The target is the immunity protein Imm1 from Saccharopolyspora.

Target sequence: MTLTHEEPGIYGREVLDLTLIDIDDAIDQIRMTDQRRRNPNAGIAWFVQFGAEASEGLVLGIRGEVGALQWFTPTELLKPANGRNQDDVDYFTGPTGDHCPMSSELPSAEVLGVLREFASTRSKPTGLEWVPEA

Starting nanobody, numbered sequentially along the chain: QVQLVESGGGLVQAGGSLRLSCAASGYTDSIYSMGWFRQAPGKEREGVAAMIIATDETLYADSVKGRFTISRDKGKNTVYLQMDSLKPEDTATYYCAALTLGDGSFASMHWGQGTQVTVSS

Folding the sequences together gives this model.
């Protein structure tokens, strides 16, 4: 039996590139990947950018009814001000799992709404309040 | 998992120059950007310059544009800050920073220990 990862890529960072996929198709892919999760206690996360080497982007994770968010630039790392998780939670971002920081999780509908805003504006989403990660 | 070591700070007269270096080691494949921040006593830490490693795209704070230049060695994760036309208000502790993506904690910011730059009038 061959073990496989719950992730889109094998090596390094895998980018969900919004220059290459329509937002409705991207959300469908995210939802279908979430439905197929092997580990019900862990999520699947994505690095979302307009081009693989863009100057800013979104880390977005989904695990059923909740998901996680971060916003990054070359000099910034932000998380939602009102995130709800009190414990570390694992998300797979490739061949390895990543720990979601505390207070980074929101209802998945809100997480996907933030993604839609990013896709539409190509700018830091304003539909939530951001605070520095550390 | 990523360690940053700065060097090159010191005391210099106004109008002079210094070159800071920052070497990254450890699991460096996850580094998205490297850059420099500074903090003077009683002030908030501020970004000075940054570089996206894959593209060499750079950005600078307005207060240092035209005077400071960020660069790196090809094939190494070592970045430099060339600081020219230094002013007393550039006096600060300078920190190297790296942003990593997918290193076991979503995105993460890593910091060096800092190097002191003092510009006397």
């Amino acid at each position: 039996m061959t073990l496989t990862h719950e992730e889109p890529g094998i090596y390094g960072r895998e980018v969900l590139d919004l220059t290459l996929i329509d937002i409705d198709d991207a959300i469908d892919q995210i939802r279908m990947t979430d439905q197929r999760r092997r580990n019900p206690n862990a999520g699947i996360a994505w690095f979302v950018q307009f081009g693989a080497e863009a100057s800013e982007g979104l880390v977005l994770g989904i695990r059923g009814e909740v998901g996680a968010l971060q916003w990054f630039t070359p000099t910034e790392l932000l998380k939602p001000a009102n995130g709800r998780n009190q414990d570390d939670v694992d998300y797979f971002t490739g061949p390895t799992g990543d720990h979601c920081p505390m207070s980074s999780e929101l209802p998945s509908a809100e997480v996907l709404g933030v993604l839609r805003e990013f896709a539409s504006t190509r700018s830091k989403p304003t539909g939530l309040e951001w605070v520095p990660e550390a | 998992q990523v360690q940053l070591v700065e060097s090159g700070g010191g005391l210099v007269q106004a109008g002079g120059s210094l070159r800071l270096s920052c070497a990254a080691s450890g699991y460096t494949d996850s580094i998205y950007s490297m850059g420099w921040f500074r903090q003077a006593p009683g002030k908030e830490r501020e970004g000075v310059a940054a570089m996206i490693i894959a593209t060499d795209e750079t950005l600078y704070a307005d207060s240092v544009k035209g005077r400071f230049t960020i660069s790196r060695d090809k094939g190494k994760n070592t970045v430099y800050l060339q600081m020219d036309s230094l002013k007393p208000e550039d006096t600060a502790t300078y920190y190297c920073a790296a942003l990593t993506l997918g290193d076991g904690s979503f995105a993460s910011m890593h910091w060096g220990q800092g190097t002191q730059v003092t510009v006397s009038s």

All structures and binding changes described here were computed predictions, not laboratory measurements.

## Mutant 1

S33D in CDR1 and L99V in CDR3 sent computed binding sharply down from the baseline, the starting nanobody. S33 had hydrogen-bonded to the backbone of target P74. Aspartate kept the packing but lost that bond, plausibly because a carboxylate cannot donate to a carbonyl. Position 99 stayed in marginal contact, and its share of the loss was unclear.

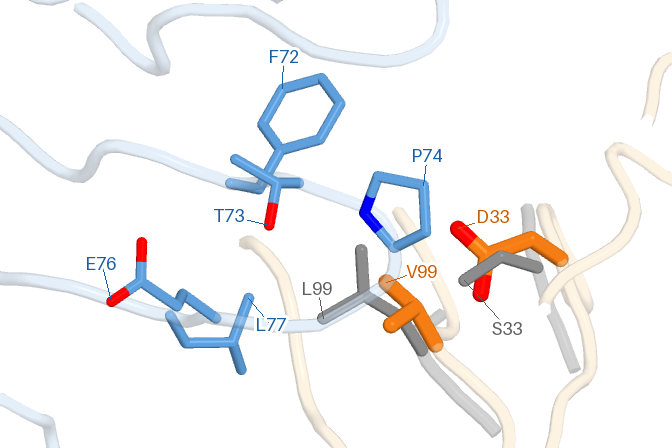
L99V and S33D near target F72, P74 and L77, with old side chains gray, new ones orange and target residues blue. Here and below, any dashes link polar atoms that lie close in one sampled model; the description keeps to bonds found in a majority of the models.

## Mutant 2

The predicted effect of G102M and F106V, both in CDR3, was strongly negative, and no reliable complex emerged. F106 had filled a largely hydrophobic site including target A45, V59, A68 and Y91, which valine may have been too short to reach. G102 had only skirted target F47, T93 and D98, but a side chain there could have disturbed the loop.

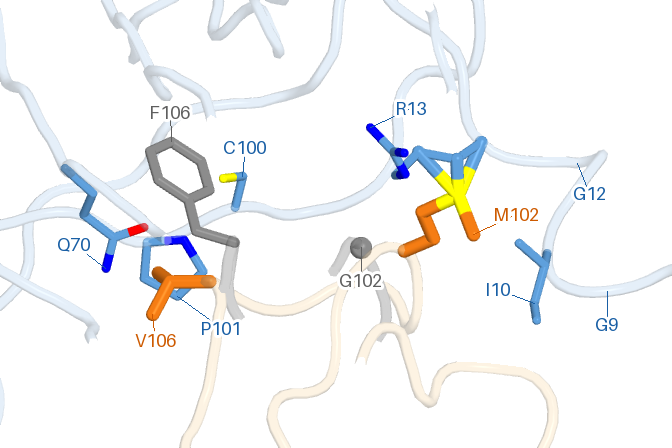
F106V and G102M, with target R13, Q70 and C100.

## Mutant 3

With S33L in CDR1, T55V in CDR2 and G102Q in CDR3, computed binding fell steeply. The nanobody could not be placed confidently, so any explanation was tentative. Leucine lacked the hydroxyl that had bonded to target P74, valine removed a polar group beside target E53, and glutamine replaced a flexible glycine.

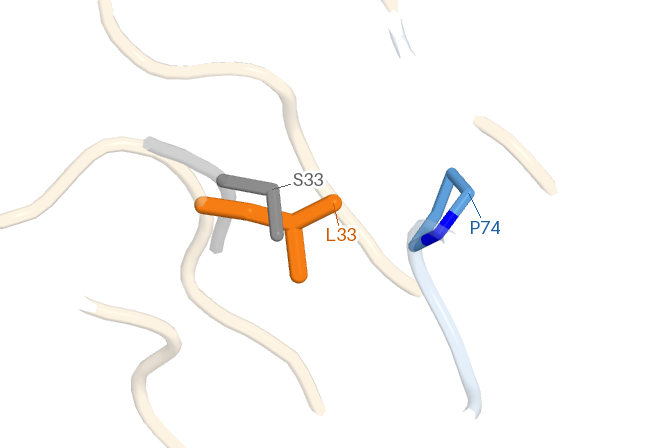
S33L beside target P74.

## Mutant 4

Y32M in CDR1, with D103W and S105E in CDR3, left computed binding essentially unchanged, so the baseline stayed. Y32 had touched target F72 and hydrogen-bonded to the A54 backbone. In a shifted pose, methionine instead lay against target S55, F72 and P74. The formerly peripheral positions 103 and 105 gained contact with target G12 and a backbone hydrogen bond to T93, respectively, while binder T55 left target E53. Gains and losses may have cancelled.

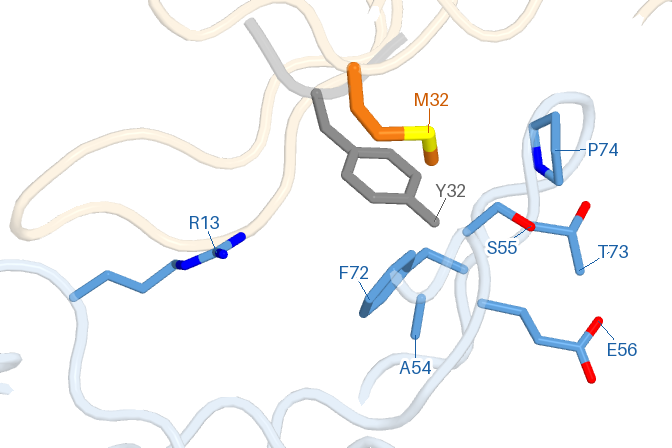
Y32M among target A54, S55, F72 and P74.

## Mutant 5

Combining Y32N in CDR1 with L99E and F106L in CDR3 had a large negative predicted effect, with no dependable pose. Asparagine removed the ring beside target F72, glutamate could have brought a like charge near target E76, and leucine offered less bulk to the site around target V59. Any of these could have contributed.

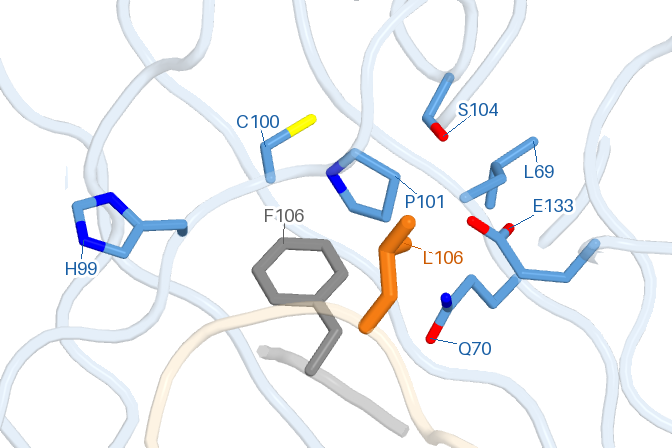
F106L overlaid on the earlier design's pose, near target Q70, H99 and C100.

## Mutant 6

Computed binding dropped heavily with the CDR3 mutations D103K and S105T. Lysine might have complemented target D98, yet only grazed it, as aspartate had. Threonine brushed more of the target than serine, including Y91 to T93, without firm contact. Binder L101 also lost target R13, but these small changes hardly explained so large a fall.

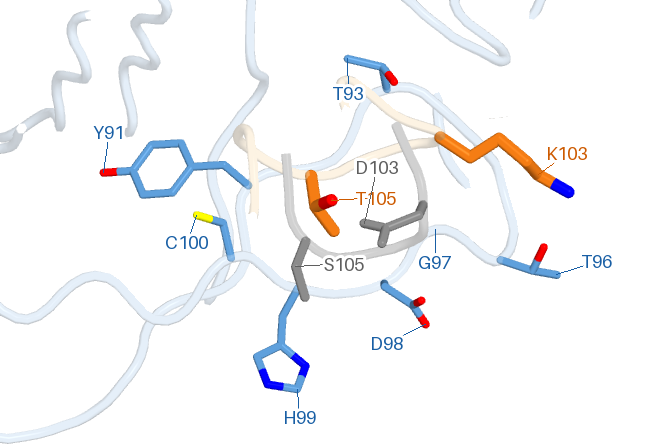
S105T and D103K near target T93, D98 and H99, with the old binder overlaid on the new pose.

## Mutant 7

For I52V in CDR2 and G102L in CDR3, the predicted effect was strongly negative, and the binding mode became uncertain. I52 had rested against target S55 and P74, and the shorter valine may have loosened that fit. Leucine at 102 could have crowded the loop near target F47.

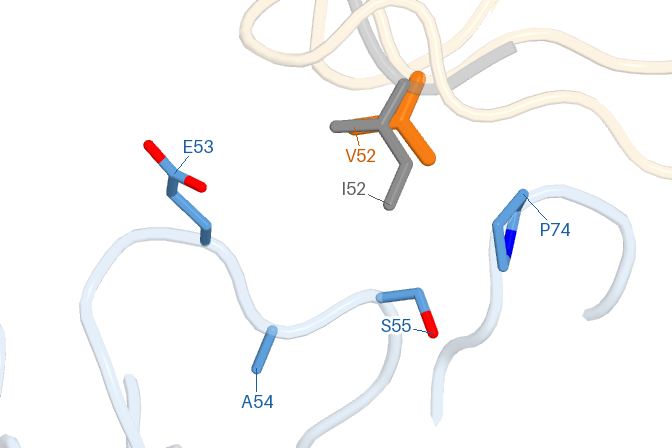
I52V beside target S55 and P74.

## Mutant 8

T55N in CDR2 and G102E in CDR3 drove computed binding far down. T55 had touched target E53, but neither new residue held a consistent contact. Every replacement of G102, whether hydrophobic, polar or charged, had now accompanied a large loss. This suggested a need for glycine's small size or backbone freedom, although none was tested alone.

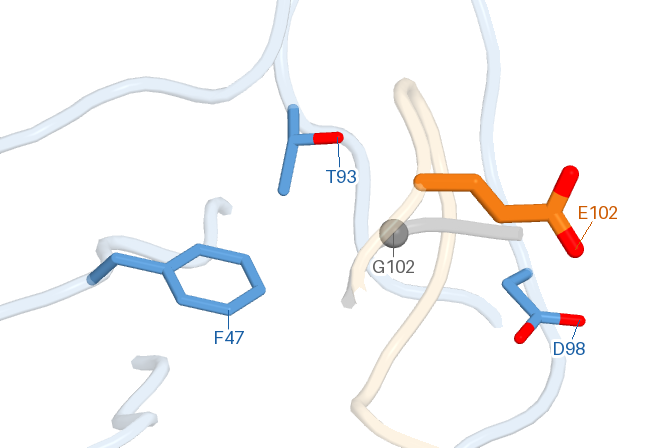
G102E with target F47, T93 and D98.

## Mutant 9

Y27R in CDR1 and A50T in CDR2 had a positive predicted effect, and this mutant became the baseline. A50 had touched target P74, and the slightly larger threonine reached T75 as well, perhaps filling spare room. Neither tyrosine nor arginine at 27 made a lasting contact. The visible gain was therefore at 50, though arginine's charge might also have helped.

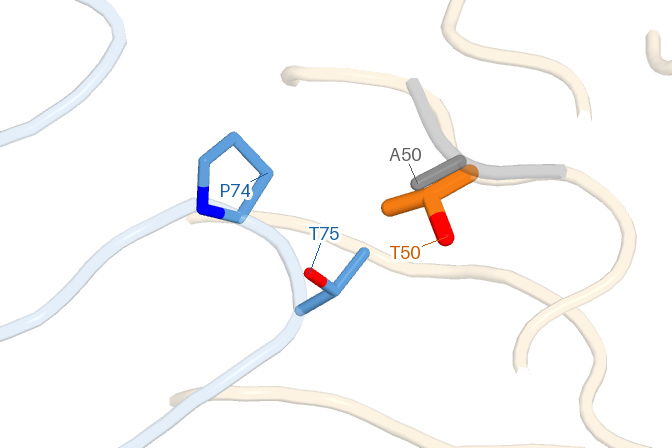
A50T against target P74 and T75.

## Mutant 10

Computed binding went up with Y32F in CDR1 and F106M in CDR3, and both were carried forward. Removing the hydroxyl at 32 cost the bond to target A54, but the ring kept F72 and P74 and added Y11 and S55. M106 had a narrower footprint than phenylalanine, retaining target V59, A68 and Y91. Its flexible, unbranched chain may have fitted that hydrophobic site more comfortably, though the mutations were not separated.

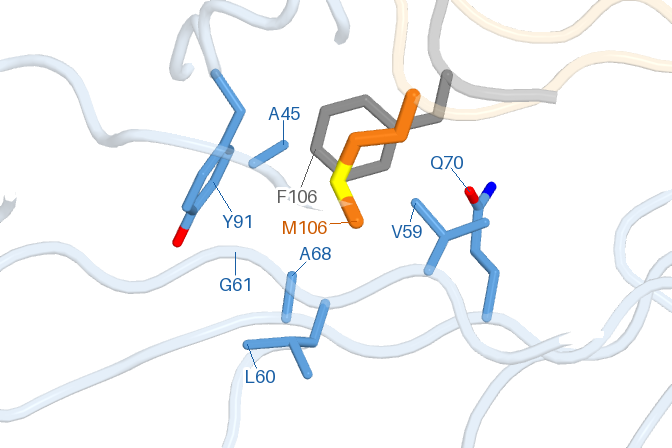
F106M among target A45, V59, A68 and Y91.

## Mutant 11

The predicted effect of I31W in CDR1 and M109S in CDR3 was negative. Tryptophan lost isoleucine's faint contact with target Y11. M109 had leaned on target E76, whereas the short serine merely grazed L77, and binder I52 lost target S55. New backbone hydrogen bonds from CDR3 to target T93 apparently did not compensate, and the baseline stood.

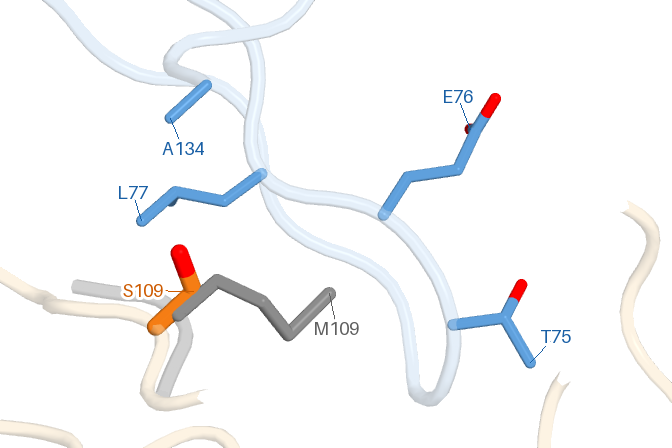
M109S near target E76 and L77.

## Mutant 12

L101I, G104H and A107W, all in CDR3, lowered computed binding greatly and left no trustworthy pose. L101 had contacted target R13, F47 and F72, while G104 had lain lightly against G97 and D98. A107 had sat against target L77, with a backbone hydrogen bond to Q70. Large rings at two such small positions may have prevented a close approach.

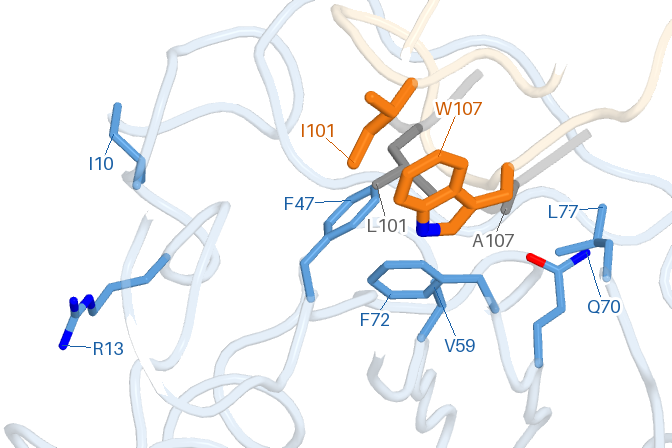
A107W and L101I, with target F47, Q70, F72 and L77.

## Mutant 13

Pairing L99G with L101I in CDR3 gave a strongly negative predicted effect, again without a credible complex. In this baseline both leucines contacted target F72. Glycine removed one side chain entirely, possibly also loosening the loop, while isoleucine moved the other's branch closer to the backbone.

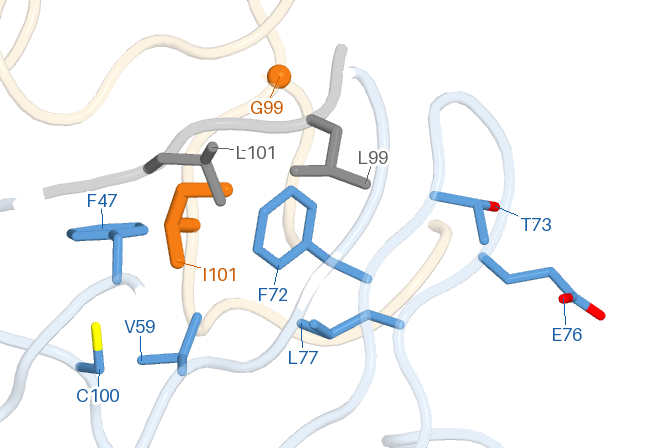
L101I and L99G around target F47, F72 and L77.

## Mutant 14

With I31F in CDR1 and L101I and D103G in CDR3, computed binding rose, giving a new baseline. The pose shifted: F31 lost the faint contact with target Y11, and I101 kept F47 but gave up R13 and F72. Where aspartate had only skimmed target D98, G103 formed a backbone-to-backbone hydrogen bond with it. Binder G104 and S105 also bonded to the backbones of target T93 and D98, respectively, and L99 reached L77.

Removing a like charge and freeing the backbone may have let the loop settle, though no mutation was isolated. L101I was tolerated here, so it probably did not explain mutants 12 and 13 by itself.

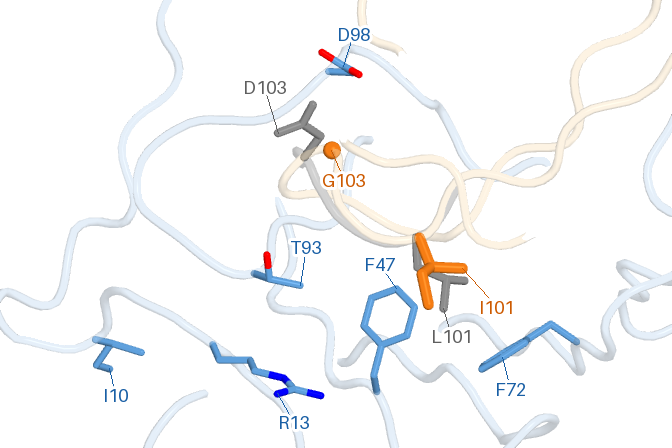
L101I and D103G, with target F47, T93 and D98.

## Mutant 15

L99F and G104Y in CDR3 took computed binding far below the baseline. Phenylalanine kept leucine's contacts with target F72 and L77 and added T73 and E76. Tyrosine, however, lost glycine's backbone bond to target T93. Binder S105 and M106 also lost their bonds to target D98 and Y91, suggesting that the added bulk had displaced the loop.

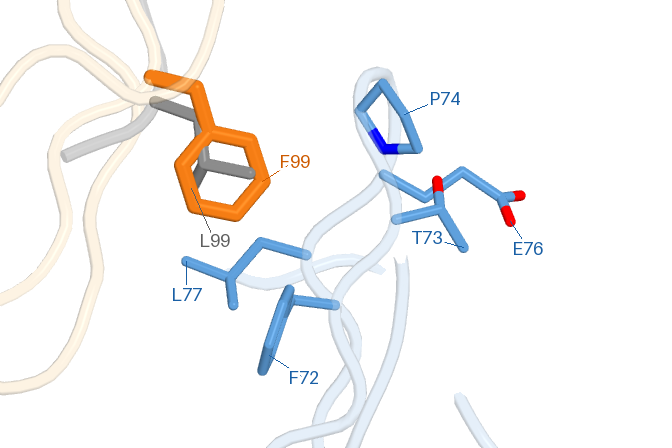
L99F among target F72, T73, E76 and L77.

## What the predictions favored

Mutant 14 was the best design, carrying Y27R, I31F, Y32F, A50T, L101I, D103G and F106M. Its predicted binding was far above the start, and its confidently modelled interface included a salt bridge between binder R27 and target D98.

Final sequence: QVQLVESGGGLVQAGGSLRLSCAASGRTDSFFSMGWFRQAPGKEREGVATMIIATDETLYADSVKGRFTISRDKGKNTVYLQMDSLKPEDTATYYCAALTIGGGSMASMHWGQGTQVTVSS

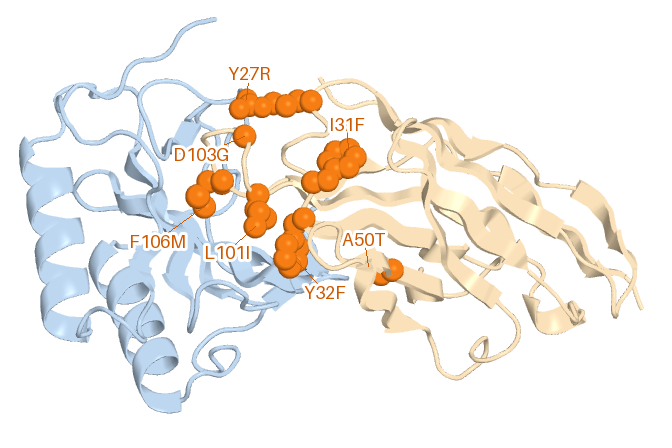
The final complex, with the target pale blue, the binder pale orange and mutated side chains as orange spheres.

Around target F72, P74 and T75, the predictions favored a hydrophobic side chain at binder position 32, a small hydrogen-bond donor at 33, threonine at 50 and isoleucine at 52, supported by F37 and L59. In CDR3 they favored methionine at 106 for the site around target V59, A68 and Y91, medium-sized aliphatic residues at 99 and 101, alanine at 107 and a long side chain at 109. Glycines at 102 to 104, followed by serine, suited backbone bonding to target T93 and D98.

The changes to avoid were side chains at 102, rings at 104 or 107, branched aliphatic residues at 106, and replacing S33 or L99. Because mutations always came in groups, each of these preferences remained an inference.